User: An isoleucine on a short helix marks the site where a 94-residue minibinder meets its target, the RNA-binding S4 domain-containing protein.

Target: MRVDKYLWCVRYYKTRNMVTEACRKNHITVNGQIAKPSREVFPMDKITFRKDQITYLITVLDIPQNRVGAKLVDIYRKDETPPETFAHLELLKLSKEHYRKSGTGRPTKKDRRDLDDLELGTDSTEL

Starting binder: GLVDILKEIYRALKKFVTSGERKKYARITRRLMRELEREHAKMKDEDLKEVIRHIFRKIRQLLALPDDTPLAQLMQALDNVRHHMVIYIRLKAQ

In silico complex, binder last:
Amino acid sequence: MRVDKYLWCVRYYKTRNMVTEACRKNHITVNGQIAKPSREVFPMDKITFRKDQITYLITVLDIPQNRVGAKLVDIYRKDETPPETFAHLELLKLSKEHYRKSGTGRPTKKDRRDLDDLELGTDSTEL
Amino acid sequence: GLVDILKEIYRALKKFVTSGERKKYARITRRLMRELEREHAKMKDEDLKEVIRHIFRKIRQLLALPDDTPLAQLMQALDNVRHHMVIYIRLKAQ
């Protein structure tokens, strides 16, 4: 699948043309090489792209047939963008209105237990 | 429950990769997959149902790897199964 279609399929861009424009601005690399919109991507390829002042890093896990529902995108790609990139934006919002204990978006107690039993769910939520 | 079946499958697949008894643990895994198929047929949430279909596919891919497959490749295939099980649990929590 072409990289312009792929990034649209996994919902990083609202339209395929936006991906094509990002390619033309040299904002998209595949395996460390600047990618033309027609560059094919395969499972285990690494894609880096700049969007909205964020540099994303993703690994291709599988190739979808068409645009993927938002809840299902993790089937096809793994987002490896450093979490501190997003933490800076969240910290800015919190510093203005209210201080709260951290933990936004974490699973419930039951869901955490199930994730721990698979030896997985603690890597994203533990130090 | 369905999550308990997934945990049992993951445990069997870990032994399939590590134990040298691939035939034994492949048989155990296929039995558990039949249980998972029965639960899958009852599911009404199409997003959760789609994730389970991907879990089936990743399990079958792992079980089909040749006996001379390097350990690193077997571990990667096991991790792909695990990754999809995590997707299921997180999506169910929503």
């Amino acid at each position: 699948m072409r990289v312009d279609k792929y990034l649209w399929c996994v919902r990083y861009y609202k339209t395929r043309n936006m991906v094509t424009e990002a390619c033309r601005k040299n904002h998209i690399t595949v395996n460390g090489q600047i990618a033309k919109p027609s560059r094919e991507v395969f499972p285990m390829d690494k894609i880096t792209f700049r969007k909205d002042q964020i540099t994303y890093l993703i690994t291709v896990l599988d190739i979808p047939q068409n645009r993927v529902g938002a809840k299902l995108v993790d089937i096809y790609r793994k987002d490896e963008t450093p979490p501190e990139t997003f933490a800076h934006l969240e910290l800015l919002k919190l510093s203005k209105e209210h201080y709260r204990k951290s933990g936004t978006g974490r699973p419930t107690k039951k869901d955490r237990r199930d994730l721990d039993d698979l030896e997985l769910g603690t890597d994203s939520t533990e130090l | 429950g369905l999550v308990d079946i997934l945990k049992e499958i993951y445990r069997a697949l870990k032994k399939f990769v590590t134990s040298g008894e691939r035939k034994k643990y492949a048989r155990i895994t296929r039995r558990l997959m039949r249980e998972l198929e029965r639960e899958h047929a009852k599911m009404k949430d199409e997003d959760l149902k789609e994730v389970i279909r991907h879990i089936f596919r990743k399990i079958r891919q792992l079980l089909a790897l040749p006996d001379d497959t390097p350990l690193a490749q077997l571990m990667q295939a096991l991790d792909n199964v695990r990754h999809h099980m995590v997707i299921y649990i997180r999506l169910k929590a929503q």

How do they fit together?

Advisor: All structures and binding outcomes here are computed, and none comes from a measurement. The target's isoleucine, Ile75, lies against His54 on binder helix 3 and against His84 and Ile87 on binder helix 4. The binder's Arg57 and Lys58 form salt bridges with target Asp62, while helices 1 and 4 meet the target's acidic C-terminal stretch.

User: How does the Y10R/R57H/L91E variant compare with the starting binder in affinity?

Advisor: It is predicted to fall short, so the start remains the working design. Originally, binder Tyr10 rests on target Leu118, Arg57 pairs with target Asp62, and Leu91 lies against target Lys71. The variant cannot be placed reliably on the target, so its contacts offer no explanation.

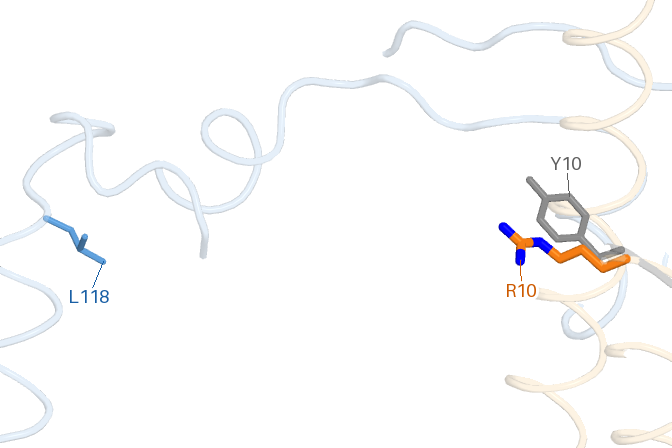
Y10R near target Leu118, with the old side chain in gray, the new one in orange and target residues in blue. Throughout, dashed lines are the polar contacts of just the one model drawn; the text follows the consensus of the predictions, so the two can differ.

User: Any binding penalty from R57K/N80V?

Advisor: None; the predicted gain is large, and this becomes the working design. Lys57 keeps the bridge to target Asp62. On helix 4, Asn80 has no stable partner, whereas Val80 grazes target Met44 and Leu61. Binder Val51 also gains contact with target Ile75, and binder Asp79 pairs with target Lys78. Valine plausibly suits that nonpolar patch better than asparagine, though neither substitution is assessed alone.

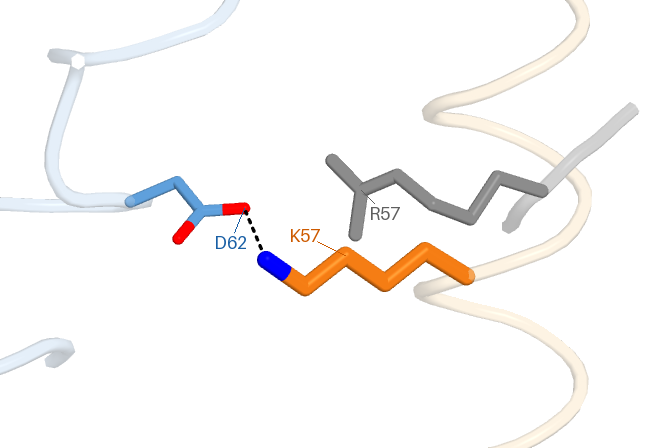
R57K beside target Asp62.

User: Does D79E bind better or worse than the working design?

Advisor: Neither; predicted binding is about the same, and Asp79 stays. Both acids reach target Lys78 from helix 4, suggesting that this salt bridge tolerates the extra length.

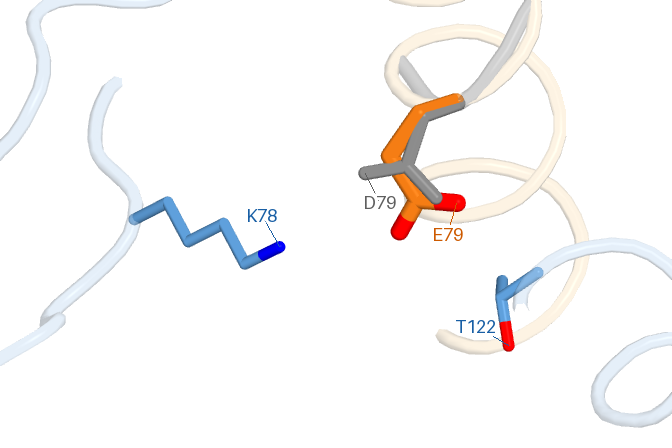
D79E with target Lys78 and Thr122.

User: How does H54F/R90F fare?

Advisor: About equally in the prediction, so it is not kept. Like histidine, Phe54 lies against target Ile75 and Tyr76, and it adds contact with target Asp62, but it cannot make the hydrogen bond to Tyr76. On helix 4, Phe90 trades arginine's salt bridge with target Glu119 for contact with target Leu115. Gains and losses may cancel.

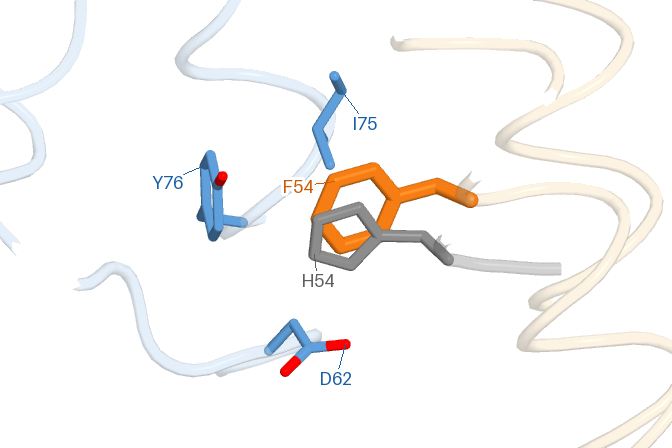
H54F with target Asp62, Ile75 and Tyr76.

User: Which binds more tightly, L91D or the working design?

Advisor: The working design, by a wide predicted margin. Leu91, near the end of helix 4, rests against target Lys71, which the shorter aspartate only brushes, forming no salt bridge despite the opposite charge. Binder Ile87 also loses target Ile75, so the cost may come from disturbed packing nearby.

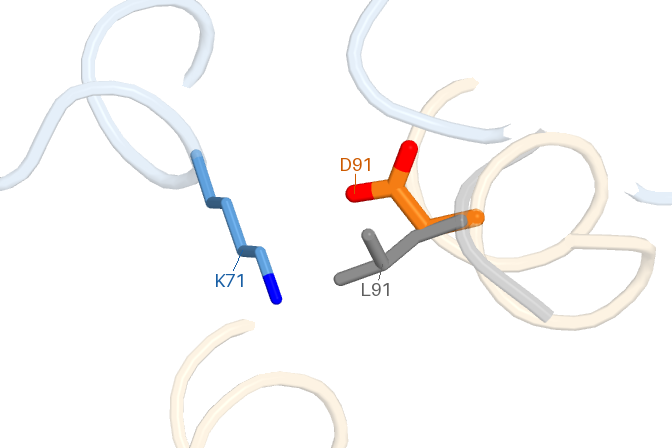
L91D beside target Lys71.

User: How does Y10F/E50G/H54S compare in affinity?

Advisor: It is predicted to fall far short. Phe10 reaches target Leu118, which Tyr10 no longer holds, but Gly50 loses glutamate's light contacts with target Leu72, Ile75 and Tyr76. Ser54 only skims Ile75 and gives up histidine's packing and hydrogen bond with Tyr76. Helix 3 probably covers the site less well, and glycine may also destabilize it.

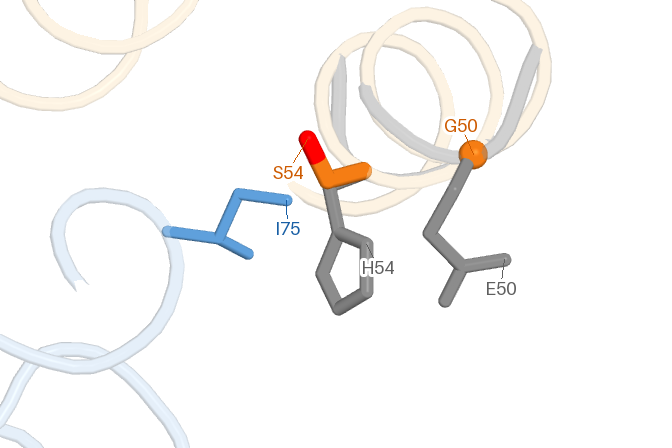
H54S and E50G near target Ile75.

User: Is there a penalty for Y10N/H54Y/R90Y?

Advisor: None is predicted, and no bonus either, so the working design stands. Neither residue at binder position 10 has a lasting contact. Tyr54 retains histidine's interactions and also reaches target Asp62. Tyr90 loses arginine's bridge to target Glu119, and binder Asp79 parts from target Lys78, losses that may offset the added packing.

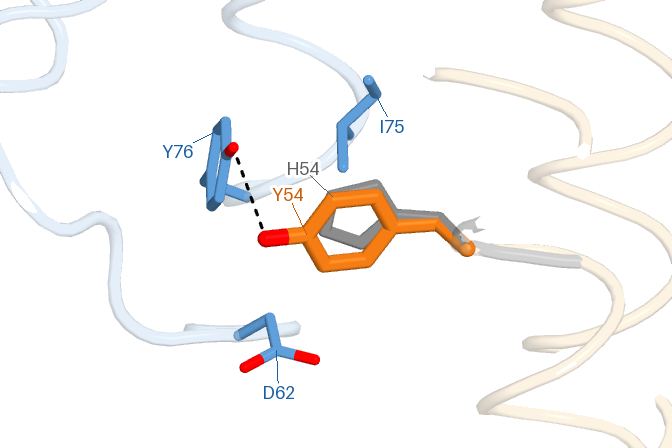
H54Y among target Asp62, Ile75 and Tyr76.

User: Is binding better or worse with E50F/H54N?

Advisor: Worse; predicted binding drops sharply. Phe50 settles against target Leu72, Ile75 and Tyr76 more fully than glutamate, but Asn54 keeps only Ile75 of histidine's partners. Binder Val51 and His84 both lose their packing against Ile75. A ring at position 50 apparently cannot make up for these losses, and might contribute to them.

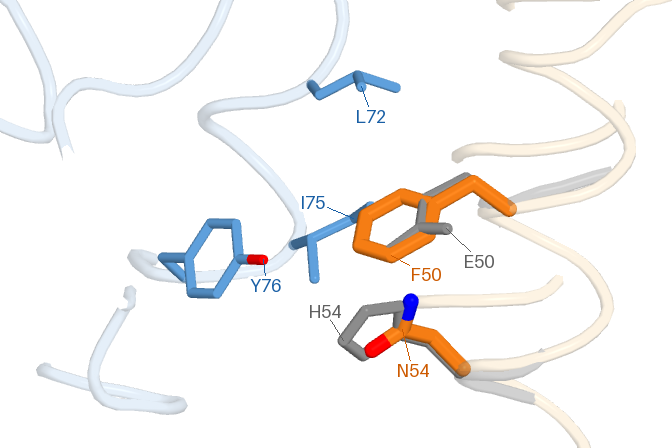
E50F and H54N with target Leu72, Ile75 and Tyr76.

User: How does H54Y fare alone?

Advisor: It fares better in the prediction and joins the working design. Tyrosine preserves histidine's packing against target Ile75 and Tyr76 and the hydrogen bond to Tyr76, while extending to target Asp62. A larger ring that can still hydrogen-bond seems to suit this partly polar surface. By inference, Y10N, R90Y or both mask that benefit in the earlier variant.

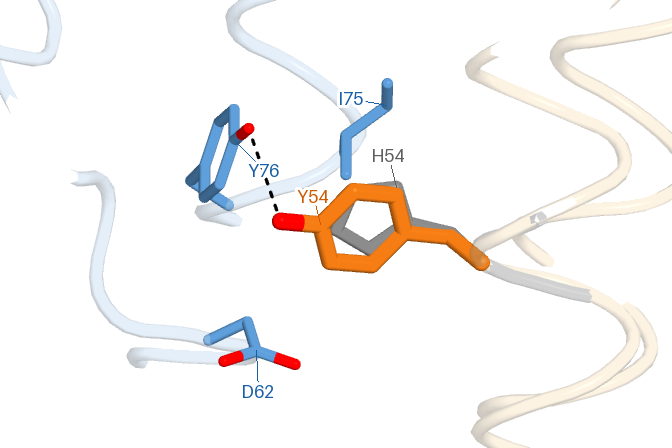
H54Y beside target Asp62, Ile75 and Tyr76.

User: Which binds more tightly, L2V/I87L/I89K or the updated working design?

Advisor: The variant is predicted to, and all three substitutions carry forward. Binder position 2 has no stable contact either way, and Leu87 covers target Asp74 and Ile75 as isoleucine does. Ile89 lies against target Asp114, Leu115 and Leu118, whereas Lys89 meets the target's terminal Leu127 and hydrogen-bonds to its backbone. The binder shifts, with helix 1 leaving Asp114 and its Tyr10 reaching Leu127. The gain may reflect this rearrangement, but no single substitution can take the credit.

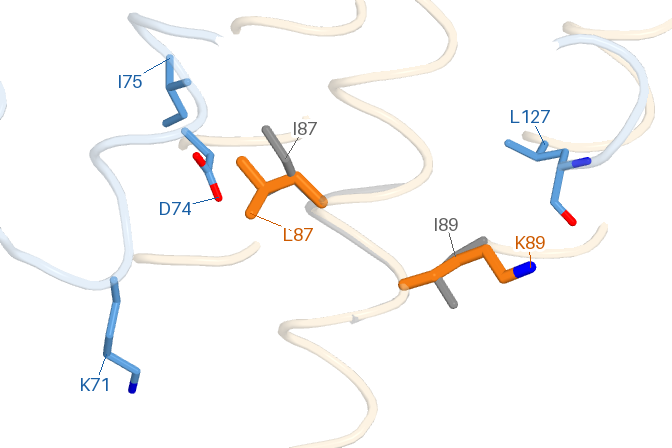
I89K and I87L with target Lys71, Asp74, Ile75 and Leu127.

User: How does K89L compare in affinity?

Advisor: It closely matches the working design in predicted affinity, and Lys89 stays. Leucine gives up target Leu127 for target Asp114, Leu115 and Leu118. Either way of holding the target's tail appears adequate, which argues against lysine being essential to the previous gain.

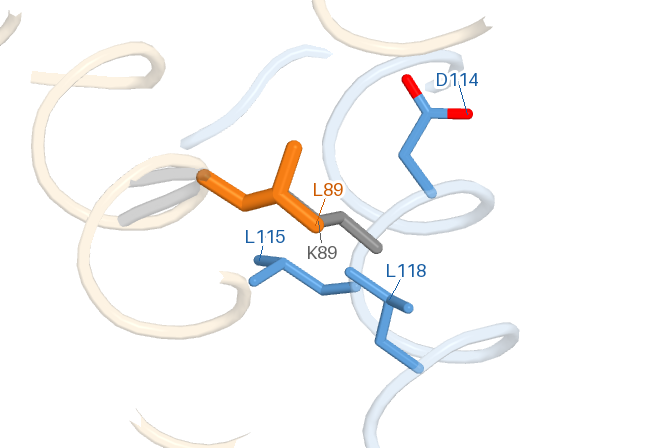
K89L with target Asp114, Leu115 and Leu118.

User: Any penalty from Y54H/K58F/Q76E?

Advisor: No predicted penalty or bonus, so nothing is adopted. His54 retains only target Ile75 of tyrosine's partners. Phe58 rests against target Asp62, losing lysine's salt bridge there and its hydrogen bond to the backbone of target Leu61. Binder Glu76 touches target Met44, as glutamine does. The contacts do not explain why these losses are tolerated.

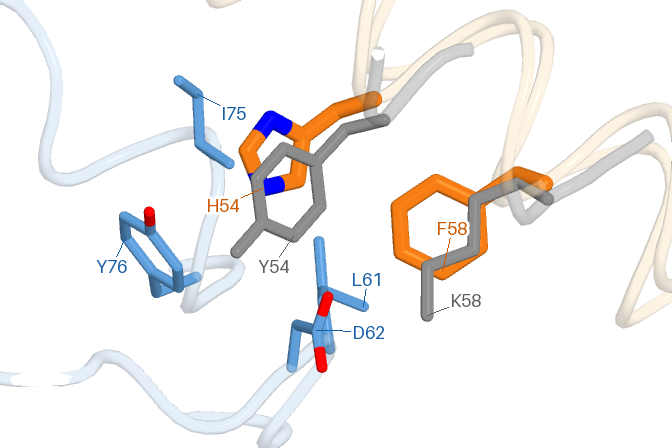
Y54H and K58F with target Leu61, Asp62, Ile75 and Tyr76.

User: Does R82E bind better or worse?

Advisor: Neither; it is computed to be about the same, and Arg82 stays. From helix 4, arginine touches target Ser124 and hydrogen-bonds to the backbone of target Glu126, while glutamate finds no regular partner. Binder Lys89 also releases target Leu127, and binder Asp79 loses target Lys78, suggesting that these contacts contribute little.

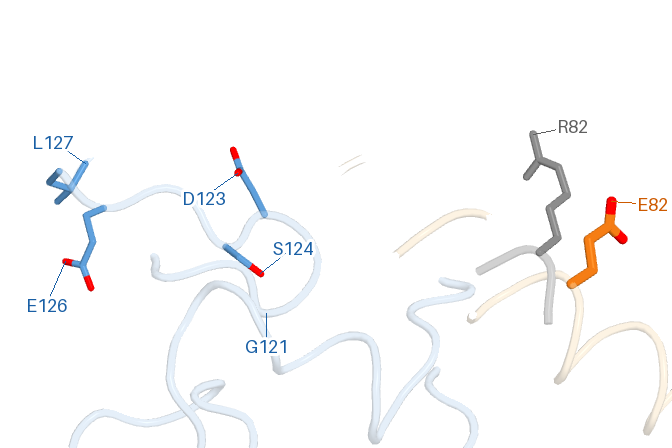
R82E near target Ser124, Glu126 and Leu127.

User: How does V80I/M85R fare?

Advisor: It fares worse in the prediction and is set aside. Ile80 keeps valine's contacts with target Met44 and Leu61, but Arg85 loses methionine's contact with target Leu127. Binder His84 slips off Leu61, and binder Arg82 approaches the likewise positive target Lys78. Crowding or charge repulsion could be responsible.

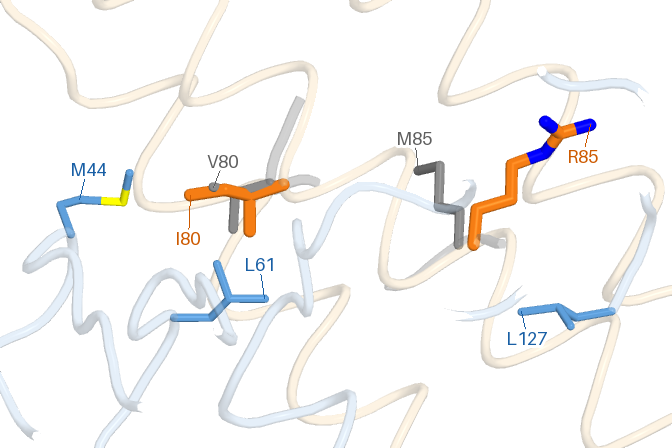
V80I and M85R with target Met44, Leu61 and Leu127.

User: Which holds the target more tightly, H83Y/H84K or the working design?

Advisor: The working design is expected to, by far. On helix 4, His83 lies against target Leu61 and Lys78 and hydrogen-bonds to the backbone of target Asp74. Tyr83 keeps those neighbors and bonds to Asp74, but no longer through its backbone. Lys84 retains histidine's backbone bond to target Ile75 and gains a bridge to target Asp62, yet loses the packing against Leu61 and Ile75. The histidines' close fit seems to matter more than an added charge pair.

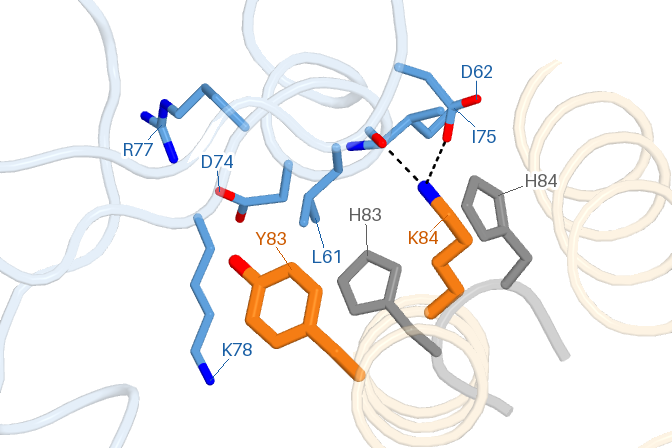
H83Y and H84K with target Leu61, Asp62, Asp74, Ile75 and Lys78.

User: How does H84F/L87Y compare in affinity?

Advisor: Its predicted affinity falls far short. Phe84 still touches target Leu61 and Ile75 but cannot make histidine's backbone hydrogen bond. Tyr87 keeps leucine's partners and adds a bond to the backbone of target Lys71. The binder moves, separating its Val51 from Ile75 and its Tyr54 from target Tyr76, and breaking its Lys58 bridge to target Asp62. The larger rings may push helix 3 out of place.

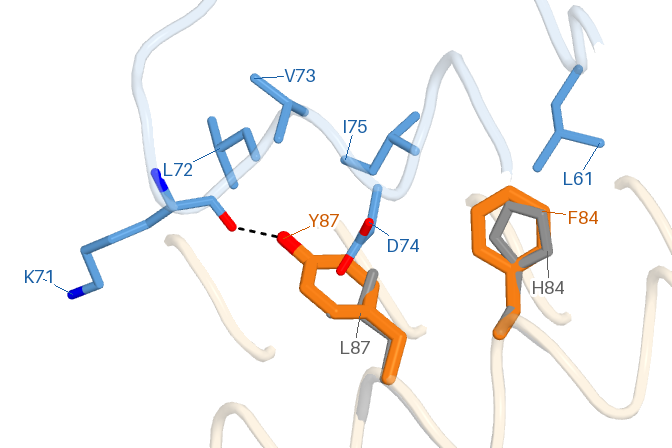
L87Y and H84F with target Leu61, Lys71, Asp74 and Ile75.

User: Does Y54L/K57R carry a penalty?

Advisor: Yes, a large predicted one. Leu54 touches target Ile75 and Tyr76 but lacks tyrosine's hydrogen bond and its reach to target Asp62. Arg57 keeps lysine's bridge to Asp62. The binder shifts, with its Asp79 and His83 losing target Lys78 and its Val80 losing target Leu61. Either the missing ring or the bulkier arginine could unsettle the fit.

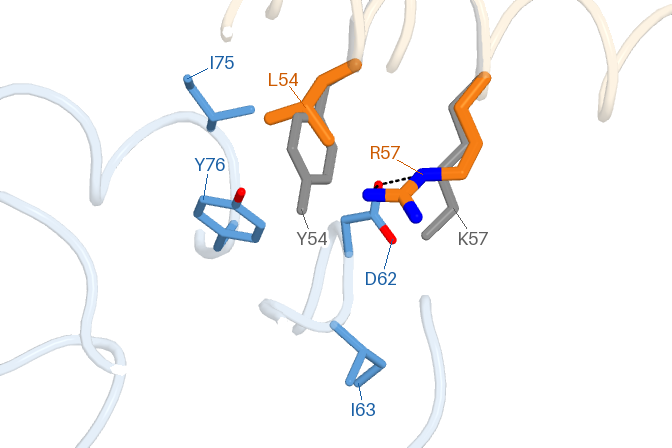
Y54L and K57R with target Asp62, Ile75 and Tyr76.

User: Which design ranks best overall?

Advisor: The one carrying L2V/H54Y/R57K/N80V/I87L/I89K, which has a confidently modelled interface and is predicted to bind far better than the start.

Its sequence: GVVDILKEIYRALKKFVTSGERKKYARITRRLMRELEREHAKMKDEDLKEVIRYIFKKIRQLLALPDDTPLAQLMQALDVVRHHMVLYKRLKAQ

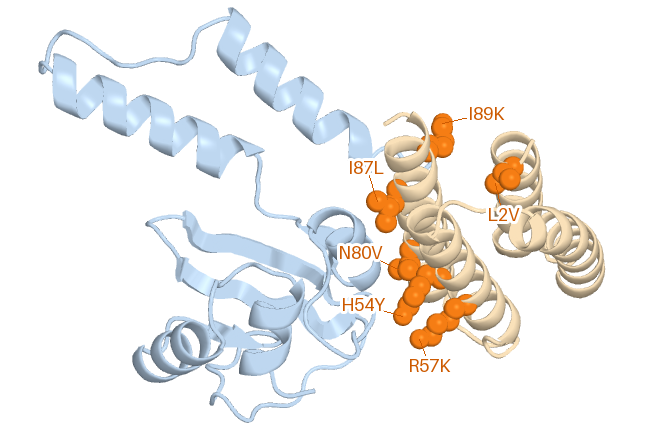
The whole final complex, with the target in pale blue, the binder in pale orange and side chains that differ from the start as orange spheres.

User: What does this target want from a binder?

Advisor: The predictions favor close packing by binder helices 3 and 4 around target Leu61, Ile75 and Tyr76. On helix 3, that means tyrosine at 54, combining a ring with a hydrogen bond, a small nonpolar Val51, and lysine at 57 facing target Asp62. On helix 4, it means valine at 80 against target Met44 and Leu61, histidines at 83 and 84 bonding to the target's backbone, and an aliphatic side chain at 87. Apart from Tyr54, these preferences rest on contacts and combined substitutions, so they are less certain. Binder positions 79, 82 and 89 each tolerate a change on their own.

The predictions disfavor an acid at binder position 91. They also count against combinations that put a small or aliphatic residue at 54, replace the helix 4 histidines, or pair isoleucine at 80 with arginine at 85. An added salt bridge or hydrogen bond does not appear to repay lost packing around target Ile75.